Engineer: The target is the Holliday junction resolvase RusA.

Target sequence: MPKGFKAPVTTLSQEAKDYKRTVAWMCKEAGIRKPFTGRIELTIKLYPKRPLDAAKRMRLDPETWDDTVQCIDLGNCEKVLSDALNGIAWVDDKKHRRIVLERMEPDGDARVEIVIREMAPARVQEVLL

Starting antibody Fv, numbered sequentially along each chain: VH: QVQLVQSGAEVKKPGSSVKVSCKASGYTFSLYAISWVRQAPGQGLEWMGRINLYYGPINYAQKFQGRVTITADKSTSTAYMELSSLRSEDTAVYYCARALRAGYPLDEMGYWGQGTTVTVSS VL: QSVLTQPPSASGTPGQRVTISCSGSSSNIGAGGVNWYQQLPGTAPKLLIYDNNKRPRGVPDRFSGSKSGTSASLAISGLQSEDEADYYCAAGDFDSFTSVFGGGIKLTVL

Structure prediction before any mutation:
Amino acid sequence: MPKGFKAPVTTLSQEAKDYKRTVAWMCKEAGIRKPFTGRIELTIKLYPKRPLDAAKRMRLDPETWDDTVQCIDLGNCEKVLSDALNGIAWVDDKKHRRIVLERMEPDGDARVEIVIREMAPARVQEVLL
Amino acid sequence: QVQLVQSGAEVKKPGSSVKVSCKASGYTFSLYAISWVRQAPGQGLEWMGRINLYYGPINYAQKFQGRVTITADKSTSTAYMELSSLRSEDTAVYYCARALRAGYPLDEMGYWGQGTTVTVSS
Amino acid sequence: QSVLTQPPSASGTPGQRVTISCSGSSSNIGAGGVNWYQQLPGTAPKLLIYDNNKRPRGVPDRFSGSKSGTSASLAISGLQSEDEADYYCAAGDFDSFTSVFGGGIKLTVL
């Protein structure tokens, strides 16, 4: 069953150890109390902070208004978050079968939304007629 | 400049409820957790619960689970703590406190309200 | 009973160094940072030390904190009469996601 939680973006002016501790607390509080040991799918949705002039930007450029909103890149977000969750949410990052990264349209506060799903191993099944 | 101003003292009968307010100013309300702590006369500090306004759930001390409700109204920058089924041993000063650091889930209670005295007597 | 254990009282004379202890468990002090609060008579608590040994702005450097395993200490050097107060240790509990306080220690300055 998928487990999800929200965490801050790594812009809190905190040391890497503080970010790891923060993310670990939030992860466990959301119900991920034991590391996943099997195959996982990791989904990360990065929400930039919604700018104060978002309504003006949308009116002027409704299709791409948020392309210029300041935001860390998805790769750095994934690296920092995965380093923080290693040994917390999963035992071994070699078990990741799928990682989905998406930068979202800003809707409020800057955050990351994380969903971890344990994936069943592939099985060879005979065709049942 | 950070201020937490609590509602005034209350006198309550056993079996009733009390709701204490905590009006915040001088910072972005949604970025910091608010905790509630009480202190009975001559006793130590007792943590009641926390509301994590930016991403999080509400957590209650086991002792108060089922009797305490912590809420917040972001539009008025006000947190609330309601304690039901009051008993004489709930007579205490009730404090709200804000986390020291934005986005930090642990209770580093850096800023405190002035306290609200609740007296429960028959 | 408080979850974190502190002695009920301590005393010292001006200019001395006093150390106040706090004992917890692997789920609280052993897992995360320890905070210390000072409470002067008739006032709200004040954060004195956070994350084991860090001082908020305005707290004198004669206050220091440390942690070893599941135990923590607050040291006050150059003891002054205004240091007479109650002192509480506190920590988050990483199993229940709550906070816990020590029972408090009354420091008397003789």
């Amino acid at each position: 069953m998928p487990k999800g939680f929200k965490a801050p973006v790594t812009t809190l002016s905190q040391e890497a150890k503080d970010y790891k501790r923060t993310v670990a607390w939030m992860c466990k509080e959301a119900g991920i109390r034991k590391p996943f040991t099997g195959r996982i799918e990791l989904t990360i949705k990065l929400y930039p902070k919604r700018p104060l002039d978002a309504a003006k930007r949308m009116r002027l450029d409704p299709e791409t208004w948020d392309d210029t909103v300041q935001c860390i890149d998805l790769g750095n977000c994934e690296k920092v978050l995965s380093d923080a969750l290693n040994g917390i949410a999963w035992v071994d990052d070699k078990k990741h079968r799928r990682i989905v990264l998406e930068r979202m349209e800003p809707d409020g506060d800057a955050r990351v939304e994380i969903v971890i799903r344990e994936m069943a191993p592939a099985r060879v099944q005979e065709v049942l007629l | 400049q950070v201020q937490l101003v609590q509602s005034g003292a209350e006198v309550k009968k056993p079996g009733s409820s009390v709701k204490v307010s905590c009006k915040a100013s001088g910072y972005t309300f949604s970025l910091y957790a608010i905790s509630w702590v009480r202190q009975a006369p001559g006793q130590g500090l007792e943590w009641m619960g926390r509301i994590n306004l930016y991403y999080g759930p509400i957590n209650y001390a086991q002792k108060f689970q089922g009797r305490v409700t912590i809420t917040a109204d972001k539009s008025t920058s006000t947190a609330y703590m309601e304690l039901s089924s009051l008993r004489s041993e709930d007579t205490a000063v009730y404090y709200c406190a804000r986390a020291l650091r934005a986005g930090y889930p642990l209770d580093e209670m850096g800023y405190w309200g002035q306290g609200t005295t609740v007296t429960v007597s028959s | 009973q408080s979850v974190l254990t502190q002695p009920p009282s301590a005393s010292g004379t001006p200019g001395q160094r006093v150390t106040i202890s706090c004992s917890g468990s692997s789920s609280n002090i052993g897992a995360g940072g320890v905070n210390w609060y000072q409470q002067l008579p008739g006032t709200a608590p004040k954060l004195l030390i956070y994350d084991n040994n860090k001082r908020p702005r305005g707290v004198p450097d004669r206050f220091s904190g440390s942690k070893s395993g599941t135990s923590a200490s607050l040291a006050i050097s150059g003891l002054q009469s205004e240091d007479e107060a109650d002192y509480y240790c506190a920590a988050g509990d990483f199993d229940s996601f709550t906070s816990v306080f020590g029972g408090g220690i009354k420091l008397t300055v003789l």

Analyst: Every structure and outcome here is a computed prediction, not a measurement.

Engineer: What does heavy-chain Leu31Ser do?

Analyst: Leu31, in CDR-H1, has no steady contact with the target. With serine, predicted affinity is higher, and this variant becomes the parent. Ser31 hydrogen-bonds to target Asp109, and heavy-chain Tyr104 gains hydrogen bonds to target Gln14 and Asp18. A small hydroxyl probably suits the nearby carboxylate better than a hydrophobic branch does.

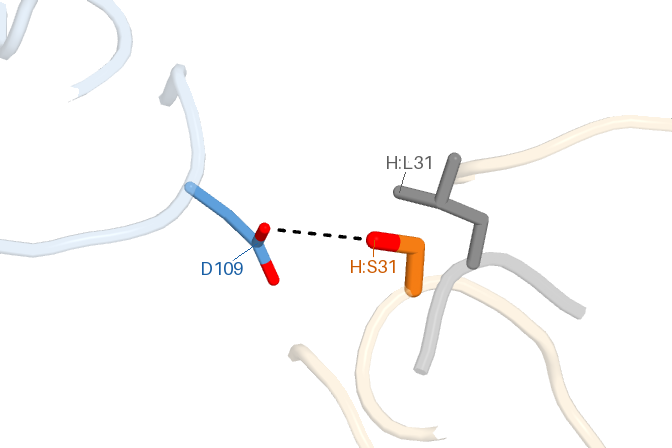
Heavy-chain Leu31Ser beside target Asp109, with the old side chain gray, the new one orange and the target blue. Dashes in these pictures mark polar contacts in a single prediction; the text goes by what most predictions agree on, which may be fewer bonds.

Engineer: And heavy-chain Arg101His + light-chain Asp51Lys + light-chain Gly92Met?

Analyst: Arg101 in CDR-H3 forms a salt bridge with target Asp18, Asp51 in CDR-L2 forms one with target Arg21, and Gly92 in CDR-L3 grazes target Trp25. Computed binding goes down, so the parent stays. Met92 rests against Trp25, but both salt bridges disappear. That loss is the likely cost, though no mutation is isolated.

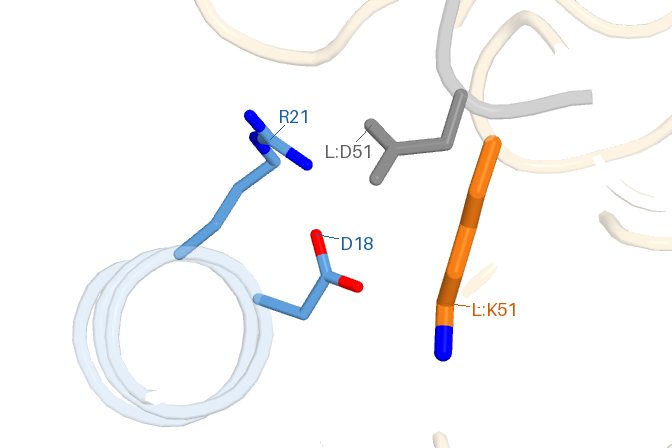
Light-chain Asp51Lys with target Asp18 and Arg21.

Engineer: What about heavy-chain Tyr55Asn + heavy-chain Leu106His + light-chain Gly92Val?

Analyst: Tyr55 in CDR-H2 lies against target Lys6, Ala7, Pro8, Met26 and Arg111. Leu106 in CDR-H3 contacts target Trp25, which Gly92 only brushes. Predicted affinity is about the same, and the parent is kept. Asn55 hydrogen-bonds to the Lys6 backbone, His106 bonds to target Asp18 and Thr22, and Val92 meets Trp25. Heavy-chain Tyr104 loses its hold on Asp18, so gains and losses may cancel.

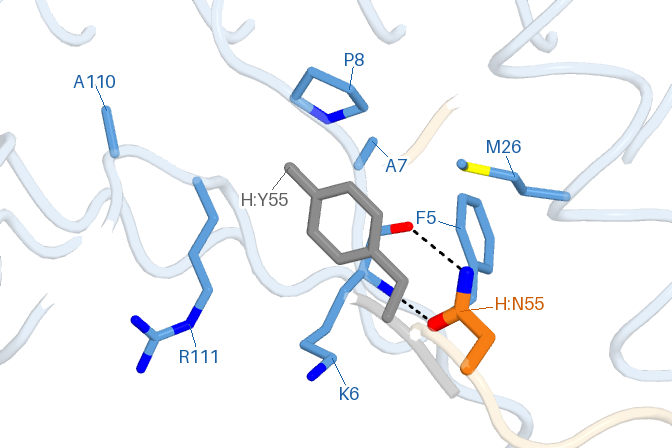
Heavy-chain Tyr55Asn among target residues including Lys6, Ala7, Pro8 and Met26.

Engineer: How does heavy-chain Tyr55Ser + light-chain Phe97Ile fare?

Analyst: Tyr55 covers that same patch, while Phe97 in CDR-L3 sits against target Trp25, Lys28, Glu29 and Arg33. The variant is predicted to bind more tightly and becomes the parent. Ile97 keeps those neighbours, and Ser55 scarcely reaches target Met26. Glu29 gains a salt bridge from heavy-chain Arg50 and trades a hydrogen bond from heavy-chain Asn59 for one from Asn52, although heavy-chain Arg101 loses its bridge. Removing bulk may let CDR-H2 settle around Glu29, but either mutation could be responsible.

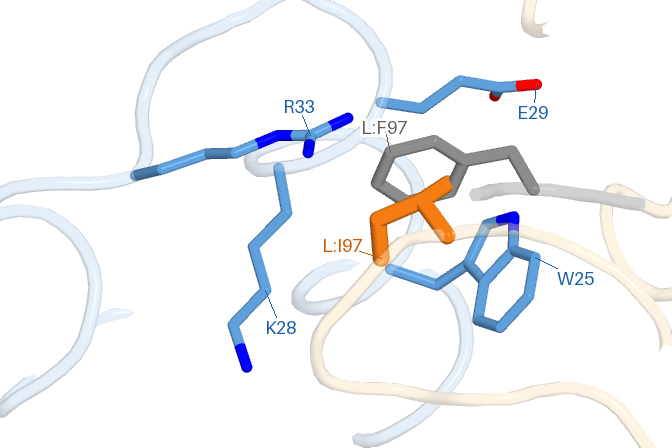
Light-chain Phe97Ile with target Trp25, Lys28, Glu29 and Arg33.

Engineer: What happens with light-chain Gly92Phe + Ile97Leu + Thr98Trp?

Analyst: Gly92 and Thr98 just brush target Trp25, and Ile97 covers the patch from there to Arg33. Predicted affinity is far lower, and the parent stands. No reliable pose emerges, so contacts cannot explain the drop. Two added aromatic side chains may crowd CDR-L3.

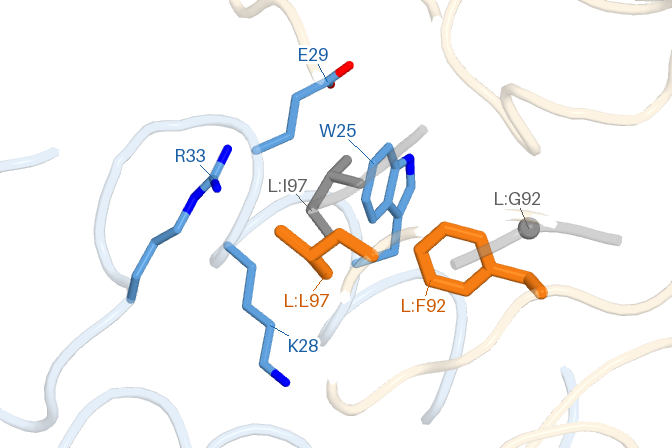
Light-chain Ile97Leu and Gly92Phe with target Trp25, Lys28, Glu29 and Arg33.

Engineer: And light-chain Asp95Glu?

Analyst: Asp95, in CDR-L3, makes no lasting target contact. Computed binding is essentially unchanged, so the mutation is not kept. Glu95 only skims target Arg33, suggesting that the longer acid still forms no useful charge pair.

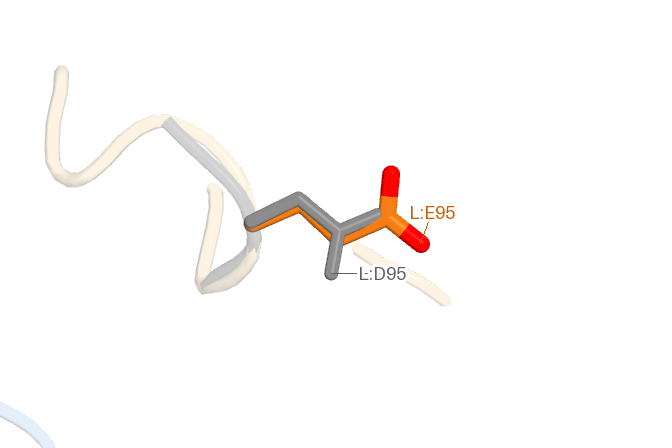
Light-chain Asp95Glu, with no target residue close enough to draw.

Engineer: What of heavy-chain Gly103Asn + light-chain Ile97Pro?

Analyst: Gly103 in CDR-H3 has no steady partner, while Ile97 contacts target Trp25, Lys28, Glu29 and Arg33. The variant is predicted to bind about as well as the parent, which stays. Asn103 grazes target Pro8, and Pro97 keeps the patch except for Arg33. Position 97 seems to tolerate several nonpolar shapes.

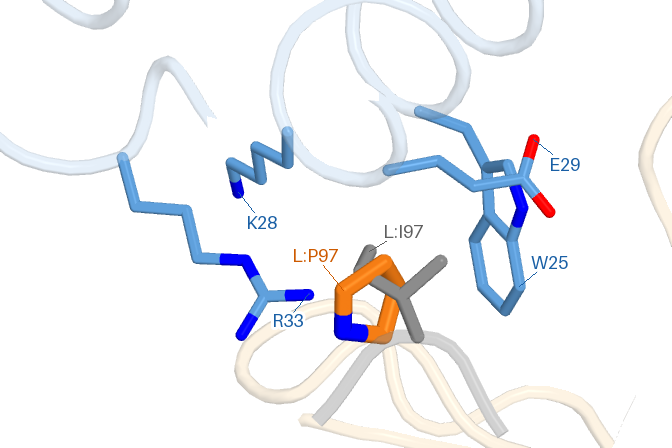
Light-chain Ile97Pro with target Trp25, Lys28, Glu29 and Arg33.

Engineer: How about heavy-chain Tyr54Ser + heavy-chain Leu106His + light-chain Ile97Phe?

Analyst: Tyr54 in CDR-H2 leans on target Met26, Leu106 on target Trp25, and Ile97 on its usual patch. Computed binding goes up, making this the parent. His106 hydrogen-bonds to target Thr22, Phe97 covers the same residues as isoleucine, and Ser54 hardly reaches target Lys6. Heavy-chain Ser31, Asn59 and Arg101 regain their bonds to target Asp109, Glu29 and Asp18, respectively, while some other contacts lapse. Histidine plausibly suits the threonine hydroxyl, but it brings no net gain in its earlier combination, so the credit belongs to the set.

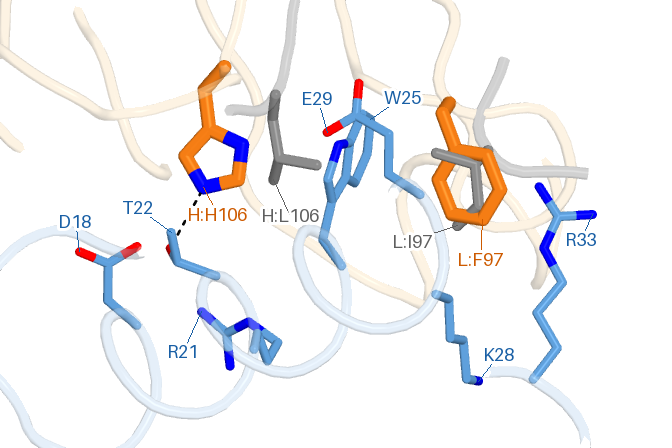
Light-chain Ile97Phe and heavy-chain Leu106His with target residues including Thr22, Trp25 and Glu29.

Engineer: What does light-chain Phe94Tyr do?

Analyst: Phe94, in CDR-L3, lies against target Trp25. Predicted affinity holds level, and the parent is retained. Tyr94 makes the same contact, so the ring probably does the work and the hydroxyl adds little.

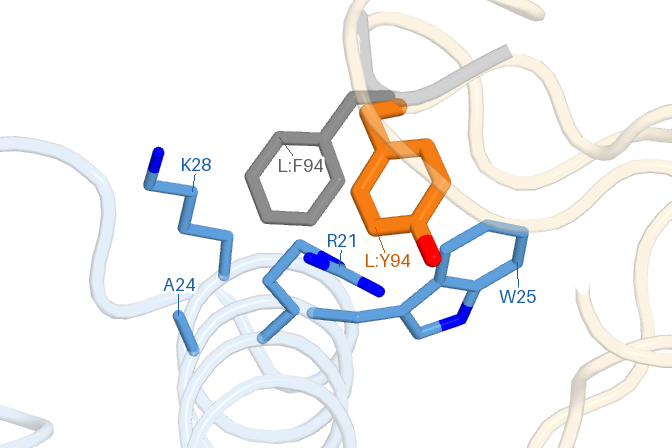
Light-chain Phe94Tyr with target Arg21, Ala24, Trp25 and Lys28.

Engineer: And heavy-chain Arg50Thr + Gly103Leu?

Analyst: Arg50 in CDR-H2 forms a salt bridge with target Glu29, and Gly103 now lightly touches target Pro8 and Met26. This variant is predicted to bind far more weakly and is set aside. Leu103 contacts target Pro8 and Arg111, but Thr50 finds no steady partner, and heavy-chain His106 loses its bond to target Thr22. The missing salt bridge is a likely cause, though leucine may also displace CDR-H3.

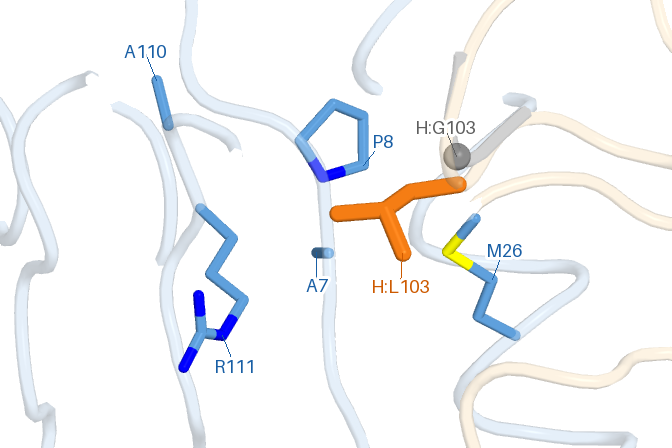
Heavy-chain Gly103Leu with target residues including Pro8, Met26 and Arg111.

Engineer: What about heavy-chain Ser55Lys + heavy-chain Pro57Asn + light-chain Phe94Val?

Analyst: Ser55 skims target Lys6 and Met26, Pro57 in CDR-H2 rests on target Glu29, and Phe94 meets target Trp25. Computed binding goes down sharply, leaving the parent in place. The pose is too uncertain to read. Lysine could repel Lys6 and valine removes a ring from Trp25, but both explanations are conjecture.

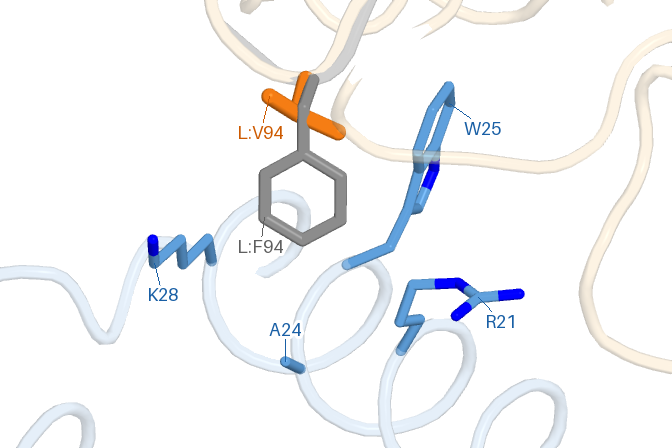
Light-chain Phe94Val laid onto the parent's pose, with target Arg21, Ala24, Trp25 and Lys28.

Engineer: How does heavy-chain Pro105Ser fare?

Analyst: Pro105, in CDR-H3, nestles among target Thr22, Trp25 and Met26. The variant is predicted to bind worse, so proline stays. Ser105 hydrogen-bonds to target Trp25 and Glu29 and still contacts Met26. Those bonds apparently fail to replace proline's nonpolar fit and its stiffening of the loop.

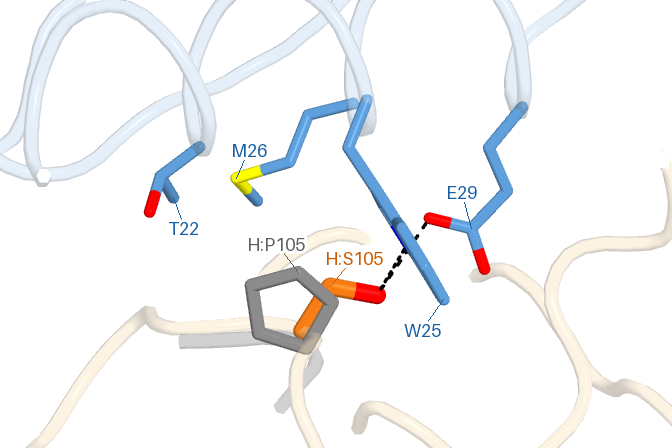
Heavy-chain Pro105Ser with target Thr22, Trp25, Met26 and Glu29.

Engineer: What happens with heavy-chain Arg101Met + light-chain Gly92Tyr + light-chain Phe94Ala?

Analyst: Arg101 pairs with target Asp18, while Phe94 contacts target Trp25 and Gly92 grazes it. Predicted affinity is much lower, and the parent remains. There is no dependable pose to explain why. Losing a charge pair, losing a ring and crowding position 92 could each contribute.

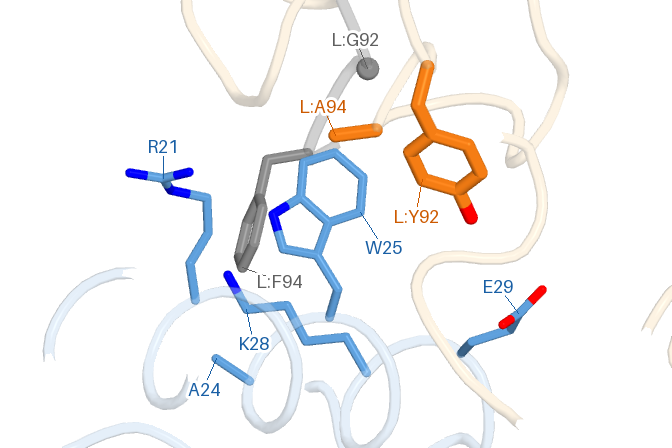
Light-chain Phe94Ala and Gly92Tyr with target residues including Arg21, Trp25 and Lys28.

Engineer: And heavy-chain Arg50Phe?

Analyst: Arg50 supplies the salt bridge to target Glu29. With phenylalanine, the antibody is predicted to bind far worse, so arginine is kept. No trustworthy pose results, but this lone mutation shows that the position matters. As with threonine, a neutral side chain presumably cannot replace the positive charge facing Glu29.

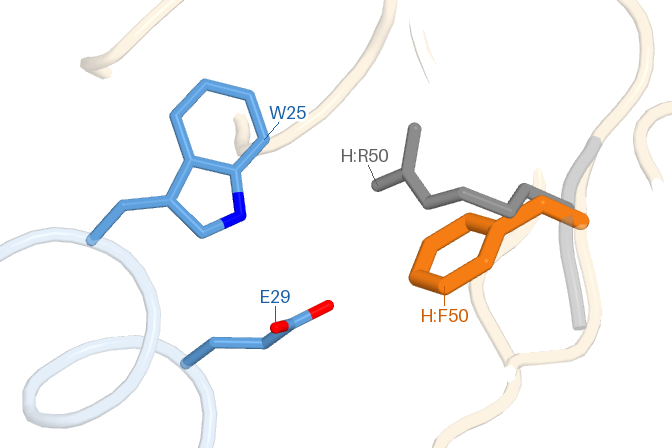
Heavy-chain Arg50Phe laid onto the parent's pose, with target Trp25 and Glu29.

Engineer: What does heavy-chain Pro57Ala do?

Analyst: Pro57 sits against target Glu29. Computed binding hardly moves, and the parent stays. Ala57 keeps the contact, suggesting that a small nonpolar side chain is enough here.

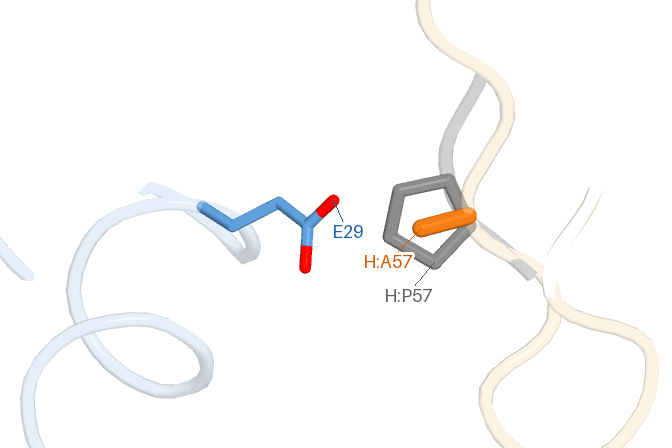
Heavy-chain Pro57Ala beside target Glu29.

Engineer: Which design ranks highest overall?

Analyst: The one carrying heavy-chain Leu31Ser + Tyr54Ser + Tyr55Ser + Leu106His, with light-chain position 97 back at phenylalanine. It is predicted to bind far better than the start, with moderate confidence in the modelled interface.

Its sequence: VH: QVQLVQSGAEVKKPGSSVKVSCKASGYTFSSYAISWVRQAPGQGLEWMGRINLSSGPINYAQKFQGRVTITADKSTSTAYMELSSLRSEDTAVYYCARALRAGYPHDEMGYWGQGTTVTVSS VL: QSVLTQPPSASGTPGQRVTISCSGSSSNIGAGGVNWYQQLPGTAPKLLIYDNNKRPRGVPDRFSGSKSGTSASLAISGLQSEDEADYYCAAGDFDSFTSVFGGGIKLTVL

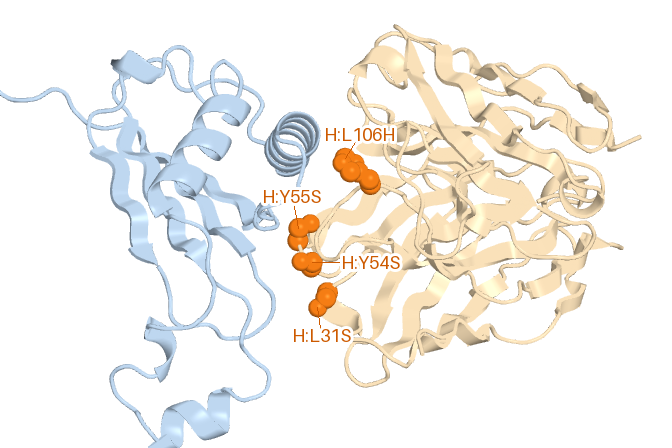
The whole final complex, with the target pale blue, the binder pale orange and side chains that differ from the start as orange spheres.

Engineer: So what does this target want from a binder?

Analyst: The predictions favor nonpolar cover for the target helix around Trp25, flanked by complementary charges. The cover comes from heavy-chain Pro105, an aromatic ring at light-chain 94 and a nonpolar residue at light-chain 97. Among the charges, heavy-chain Arg50 facing target Glu29 has the clearest support. Heavy-chain Arg101 facing target Asp18 and light-chain Asp51 facing target Arg21 also look useful, though they change only in combinations.

Around that core, the predictions favor serine at heavy-chain 31 for target Asp109 and, on evidence from combined mutations, serines at heavy-chain 54 and 55 and histidine at heavy-chain 106 for target Thr22. They disfavor neutralizing Arg50, trading Pro105's fit for hydrogen bonds, and combinations that put an aromatic ring at light-chain 92 or strip the one from light-chain 94.